# Charge and Shape at the Surface of a ToxN/AbiQ Toxin

A site made mostly of polar loops poses a problem of exchange: each group that a binder covers gives up water and needs a suitable partner in return. On this target, a type III toxin-antitoxin system ToxN/AbiQ family toxin from Pseudomonadota, the site mixed arginines and a lysine with acidic, amide and aromatic side chains.

Target sequence: MQLKKLDNSFYSDNTHLNEALDNHDGNWAKGKVRGYGIVIISINNLSFAVPLRSNIRHKSSYITVKSIQGGFEGKGLDFTKALLITDEKYVSNLPFKISSGEHKKLANKEHFITSKFEKYVAKYIVAVEKSDSNILQSSNYRFSTLCNYHSELGLK

The starting minibinder, of 66 residues: SSELNSLATQLERPGLTREQADAINDRMIPILEARGYEKEAKIARDARESGQRQDYAYAVDAVRKL

All complexes described here were modelled, and the binding outcomes were predicted from them rather than measured. Each mutant was made from the best design so far, the incumbent, and its edits were carried forward only if it ranked higher.

## Helix 4 and the approach from helix 3

The first mutant combined D46->E, Q52->Y and Q54->S. Binder D46 had formed a salt bridge with target R57, Q52 had touched target L21 and hydrogen-bonded to the backbone of target A20, and Q54 had engaged target R53 and F143. In the prediction, the combination appeared detrimental to binding. No reliable pose emerged, and the loss could not be assigned to any one edit.

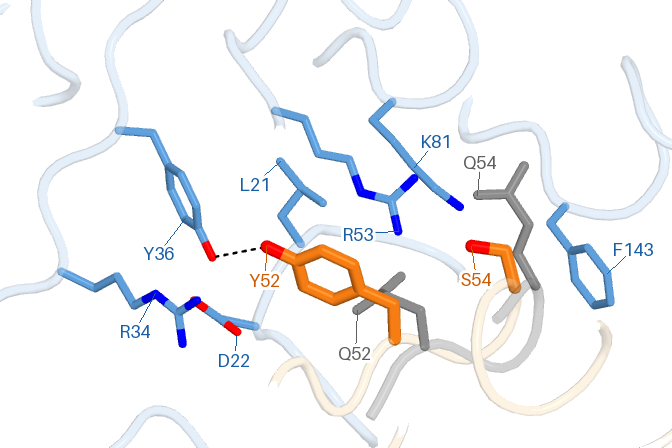
Binder edits Q52->Y and Q54->S near target L21, R53 and F143, with old side chains gray, new ones orange and target residues blue. Each close-up shows one of several predicted models, with close polar atoms joined by dashes; the discussion ignores those that don't recur across predictions.

Q54->S was then made alone, replacing a glutamine that hydrogen-bonded to target R53 and lay against target F143. Predicted affinity for the target worsened. The mutant could not be placed with confidence, but serine was plausibly too short to reach the glutamine's polar partner.

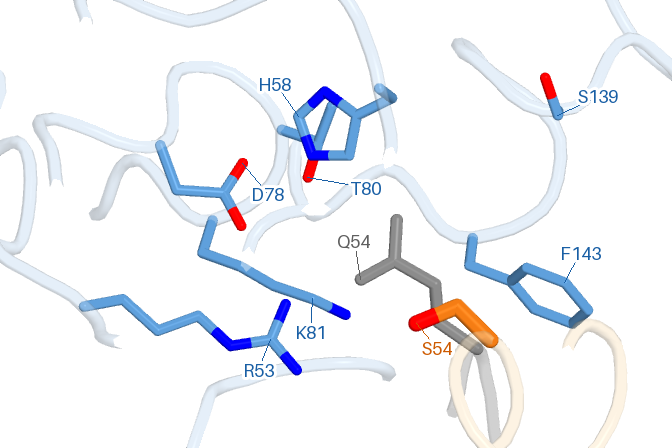
Binder edit Q54->S with target R53, T80 and F143.

The next mutant carried E49->D, Q52->F and R53->F. Binder E49 had no steady partner, Q52 met target A20 and L21, and binder R53 rested against target F143 while forming a salt bridge with target E19. The computed change in binding was a large decrease. The pose became uncertain. Trading polar groups for phenyl rings may have been costly, although the edits were not separated.

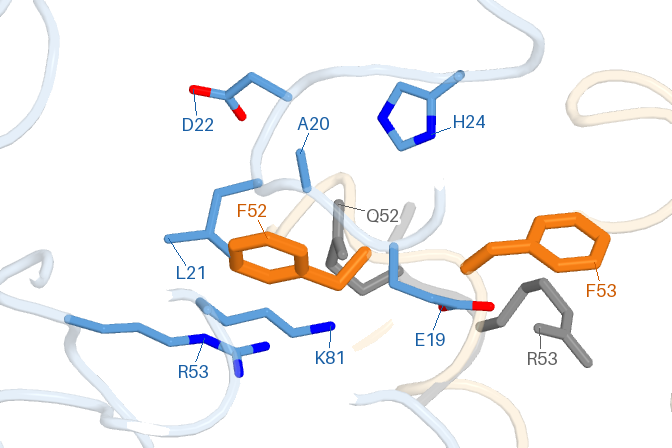
Binder edits Q52->F and R53->F, laid onto the earlier design's pose, near target E19, A20 and L21.

R53->Y changed only the binder arginine that touched target E19 and F143. As for this edit, the binder ended up with far worse predicted binding. No dependable pose was found. Tyrosine can pack against a ring but offers glutamate no positive charge, which suggested that the salt bridge mattered.

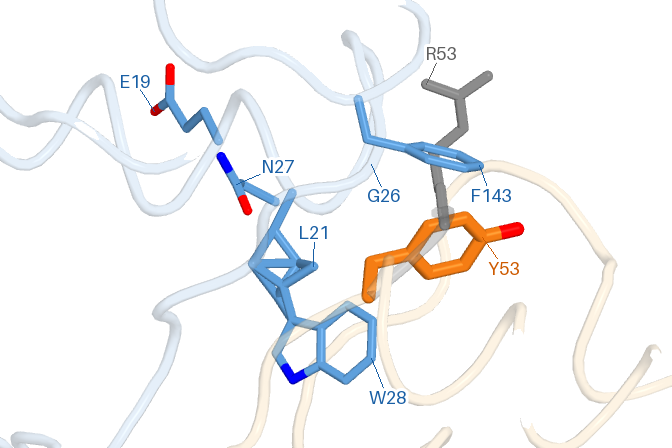
Binder edit R53->Y with target E19, L21 and F143.

G51->D put a side chain on a binder loop residue that only grazed target H24. Following the edit, the target was expected to be bound less well than by the incumbent. The pose was unresolved, and so faint a contact did not explain the loss. The loop may have needed glycine's freedom to adopt unusual backbone angles.

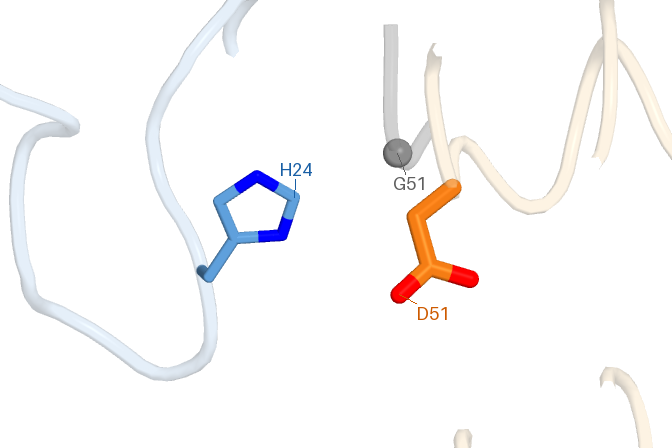
Binder edit G51->D beside target H24.

Q52->E replaced the neighbouring loop amide, which touched target L21 and the backbone of target A20, with a carboxylate of similar size. Predicted affinity after the edit improved, and the mutant became the incumbent. E52 kept the L21 contact and hydrogen-bonded to target H24 and the backbone of target D22. These bonds, perhaps helped by the site's basic residues, apparently outweighed the like charge of D22 nearby.

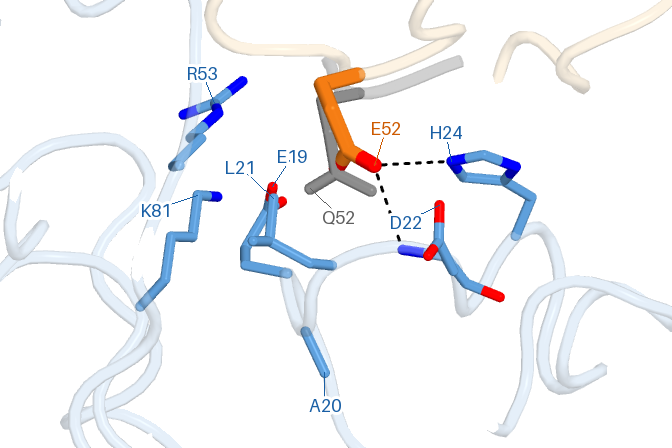
Binder edit Q52->E among target L21, D22, H24 and R53.

## Facing target R57 and R53

I43->Y enlarged a helix 3 residue that lay against target R57. The edit appeared detrimental to modelled binding. Y43 still touched R57 and added a hydrogen bond to the backbone of target G71, so the contacts did not account for the decline.

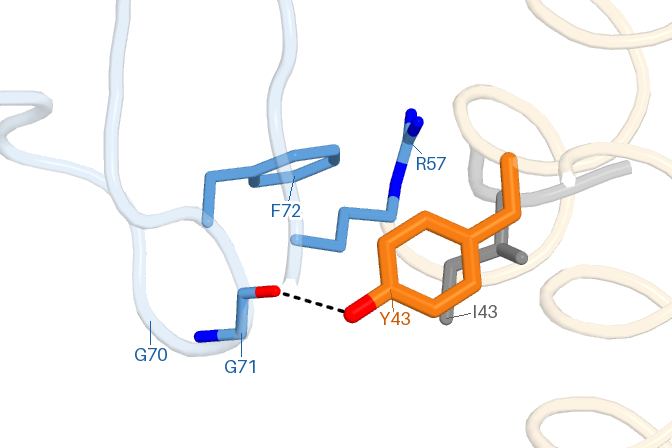
Binder edit I43->Y with target R57, G71 and F72.

On helix 4, Y58->R replaced a ring that also leaned on target R57. Predicted affinity worsened greatly. The model gave no trustworthy pose, and repulsion between the new arginine and the target's was a likely cause.

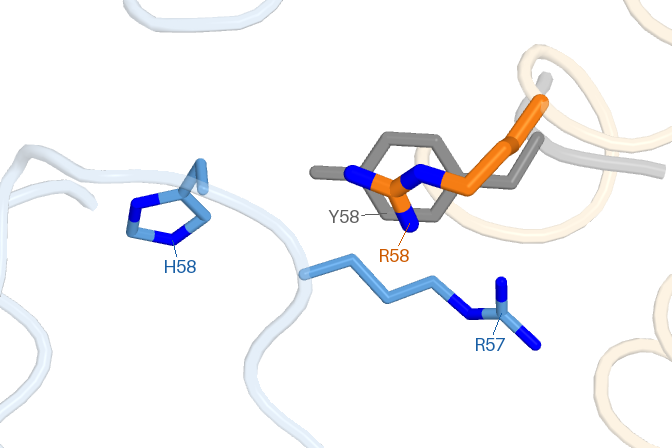
Binder edit Y58->R beside target R57 and H58.

Q54->S was tried again with E52 in place, where the glutamine hydrogen-bonded to target R53 and T80 and touched target F143. The computed effect on binding was a decrease. S54 retained the F143 contact but neither hydrogen bond, supporting the inference that this position needed polar reach.

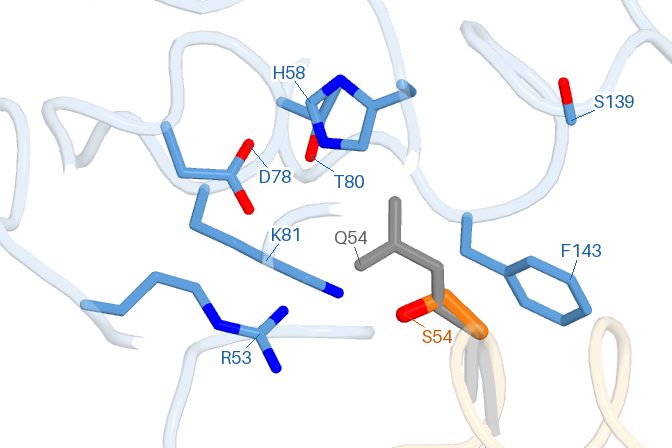
Binder edit Q54->S among target R53, H58, T80 and F143.

D46->Q removed the charge from the helix 3 residue paired with target R57. With this edit, the binder was predicted to bind about as well as before, and the incumbent kept D46. Q46 hydrogen-bonded to target N55 and R57 and lay against N55, which may have compensated for the missing salt bridge.

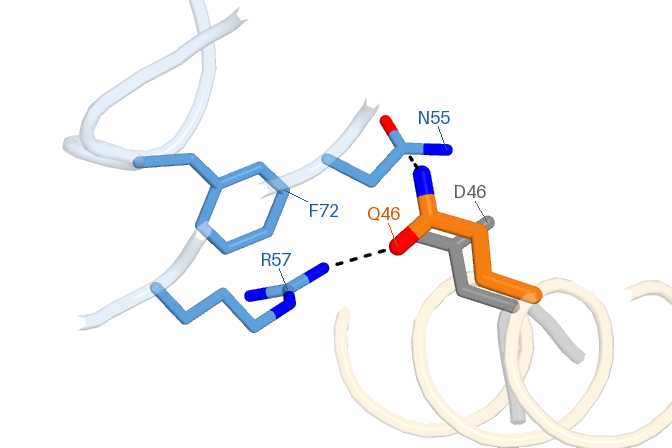
Binder edit D46->Q with target N55, R57 and F72.

D55->Q made the same exchange on helix 4, where the aspartate formed a salt bridge with target R53. Following it, the target was expected to be bound better than by the incumbent, and Q55 was carried forward. The glutamine hydrogen-bonded to the backbone of target N55, while binder E52 took over the salt bridge with target R53. Binder D46 lost its bridge to target R57 and touched N55, and binder T17 and R18 lost contacts with target D25. The gain thus seemed to reflect a wider rearrangement of partners.

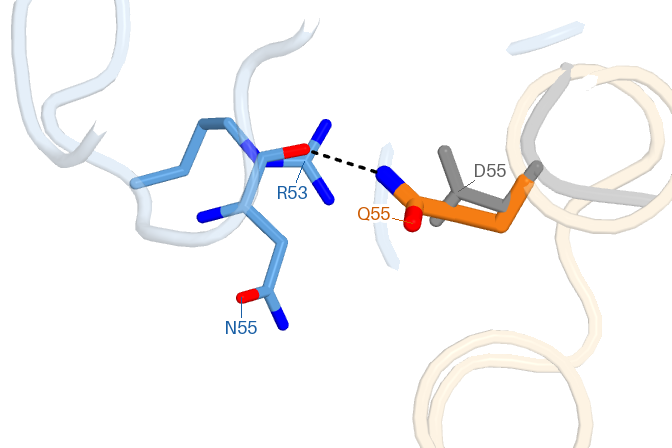
Binder edit D55->Q beside target R53 and N55.

## Across helices 3 and 4, from target R57 to F143

I43->A, E49->R and A57->L came together. Binder I43 had touched target R57, E49 had lacked a lasting contact, and A57 had sat against target F143. Predicted affinity after these edits was sharply reduced. No pose was convincing. Leucine may have crowded F143, but lost packing at position 43 or the charge reversal at 49 could also have been responsible.

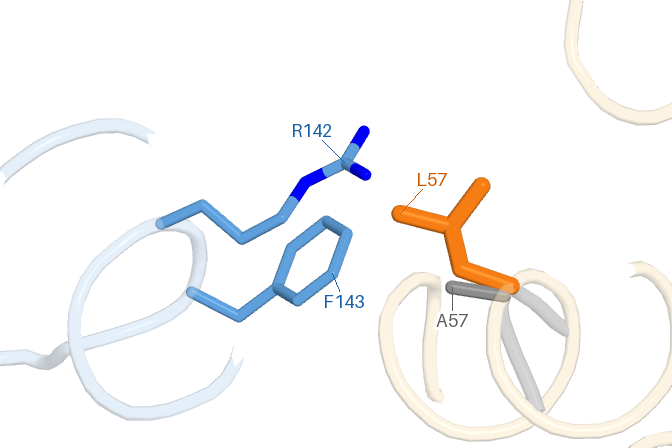
Binder edit A57->L, laid onto the earlier design's pose, near target R142 and F143.

Another mutant joined I43->Y, Q54->R and Y58->E. Binder I43 and Y58 had both rested on target R57, with Y58 also hydrogen-bonding to its backbone, while Q54 had bonded to target T80 and touched target F143. The set appeared beneficial to predicted binding, and all three edits entered the incumbent.

Y43 and E58 both lay against target R57, which formed a salt bridge with E58 and regained its bridge with binder D46. R54 kept the glutamine's contacts, reached target H58 and hydrogen-bonded to the backbone of target S139. Like charges also drew close: binder R54 to target K81, binder K42 to target R57, and binder R53 to target R142. Charge pairing at R57 and the longer reach of R54 plausibly outweighed these, but no single edit could be credited, and I43->Y alone had earlier ranked worse.

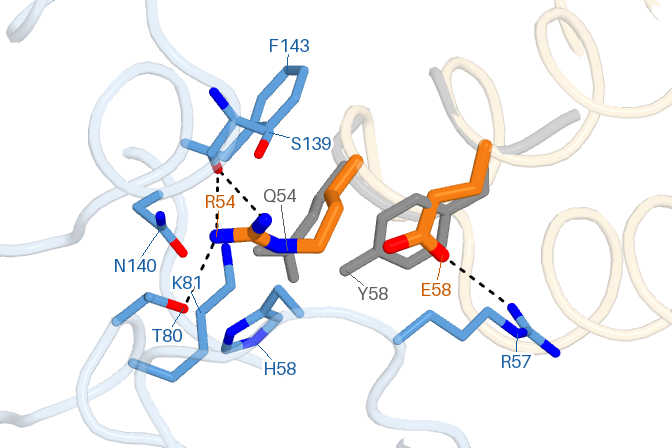
Binder edits Q54->R and Y58->E with target R57, H58, T80, S139 and F143.

K39->R, Y43->Q and D46->S all altered helix 3. Binder K39 had only brushed target Q69, whereas Y43 and D46 had pressed against target R57, D46 with a salt bridge. Computed affinity worsened greatly. The binder could not be positioned reliably. Removing both a ring and a charge from around R57 was a possible reason, though the contributions remained entangled.

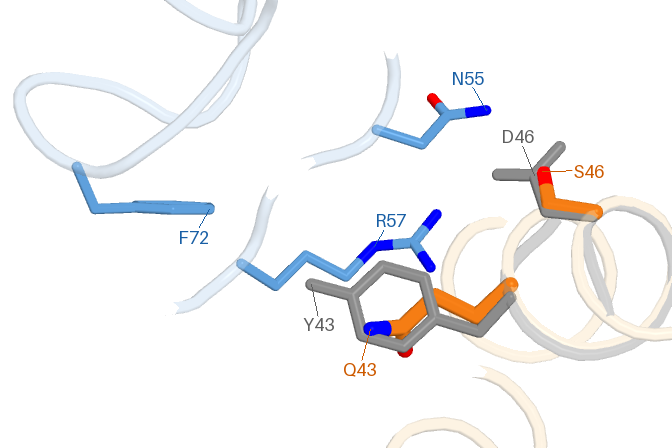
Binder edits D46->S and Y43->Q, laid onto the earlier design's pose, near target N55, R57 and F72.

R54->W replaced the binder arginine that touched target H58, T80 and F143 and hydrogen-bonded to T80 and the backbone of target S139. The predicted change in binding was a steep decrease. No secure pose remained. A broad, rigid indole probably could neither follow the arginine's path nor reproduce its hydrogen bonds.

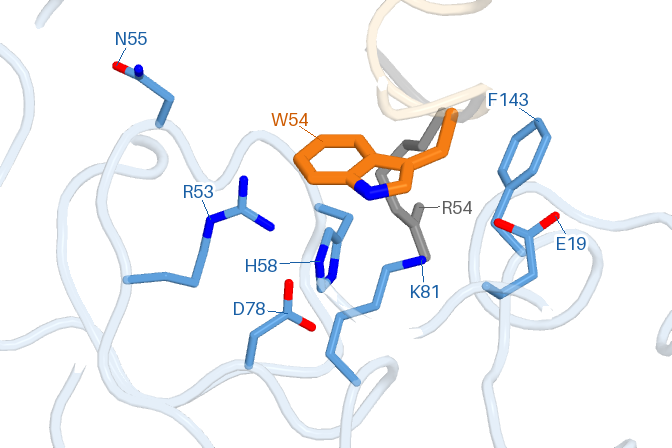
Binder edit R54->W, laid onto the earlier design's pose, among target R53, H58, K81 and F143.

## Helix 2

D22->N neutralized a binder aspartate with no persistent target contact. As for this edit, modelled binding ended up about the same, and it was not kept. N22 likewise found no steady partner, consistent with a position outside the interface.

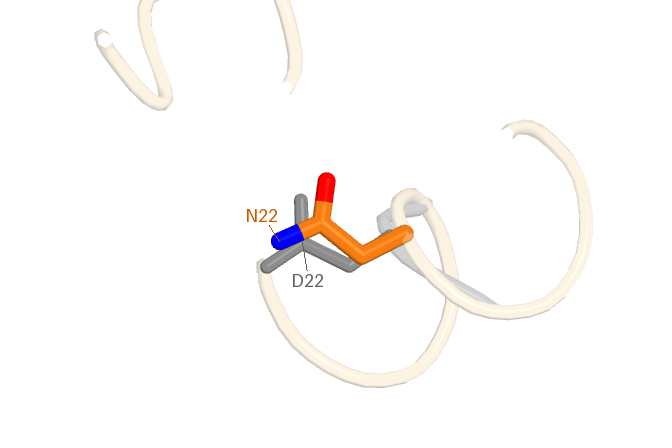
Binder edit D22->N, with no target residue close enough to be drawn.

## The charged residues of the loop and helix 4

E52->R, R53->Y and E58->H changed binder residues that formed salt bridges with target R53, E19 and R57, respectively. Following these edits, the target was expected to be bound far less well than by the incumbent. The pose was indeterminate. Lost charge complementarity was the likely reason, but R53->Y alone had already been very costly, so the effects of the other edits remained unknown.

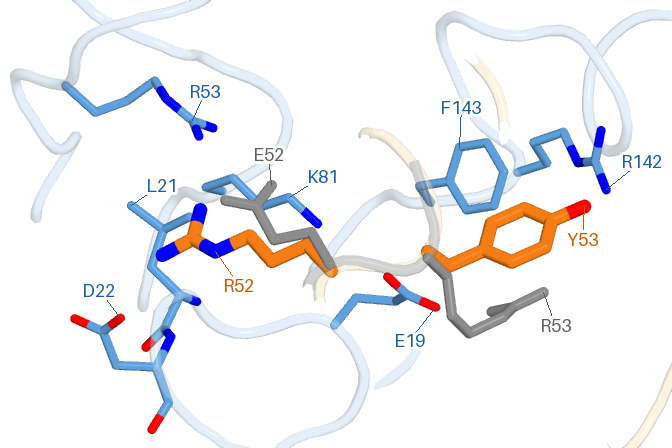
Binder edits R53->Y and E52->R, laid onto the earlier design's pose, near target E19, D22, R53 and F143.

## The interface as a whole

The best design carried I43->Y, Q52->E, Q54->R, D55->Q and Y58->E. Its predicted binding was far better than that of the starting design, and its interface was modelled with confidence.

Final sequence: SSELNSLATQLERPGLTREQADAINDRMIPILEARGYEKEAKYARDARESGERRQYAEAVDAVRKL

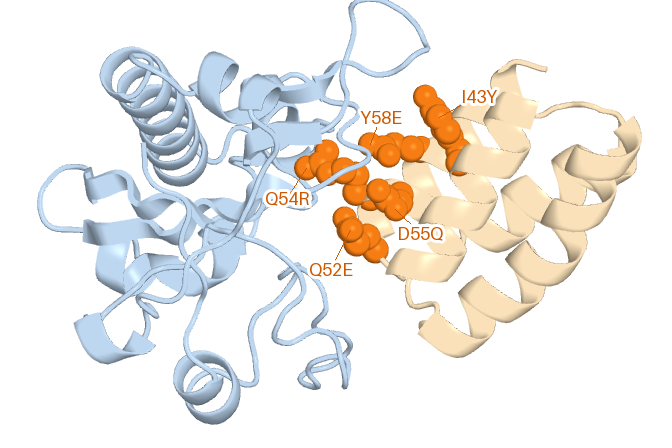
The whole final complex, with the target pale blue, the binder pale orange and side chains that differ from the start as orange spheres.

The predictions favored charges matched to local partners. Although the site was rich in basic residues, binder position 53 did best as arginine, pairing with target E19 and lying against target F143. Glutamate at binder 52 met target R53 once position 55 held a neutral glutamine, which bonded to the backbone of target N55. Position 54 suited a long, flexible hydrogen-bonding side chain, glutamine or arginine, able to reach target T80.

Around target R57, the favored arrangement combined a bulky residue at binder 43, glutamate at 58 and aspartate at 46, where glutamine had served about equally in an earlier design. Binder A57 stayed small against target F143, and binder R18 and the backbone of S50 bonded to target H24, though these positions were never tested singly.

The predictions disfavored aromatic replacements at binder 53, serine or tryptophan at 54, arginine at 58, aspartate in place of the loop glycine at 51, and combinations that stripped packing or charge from around target R57.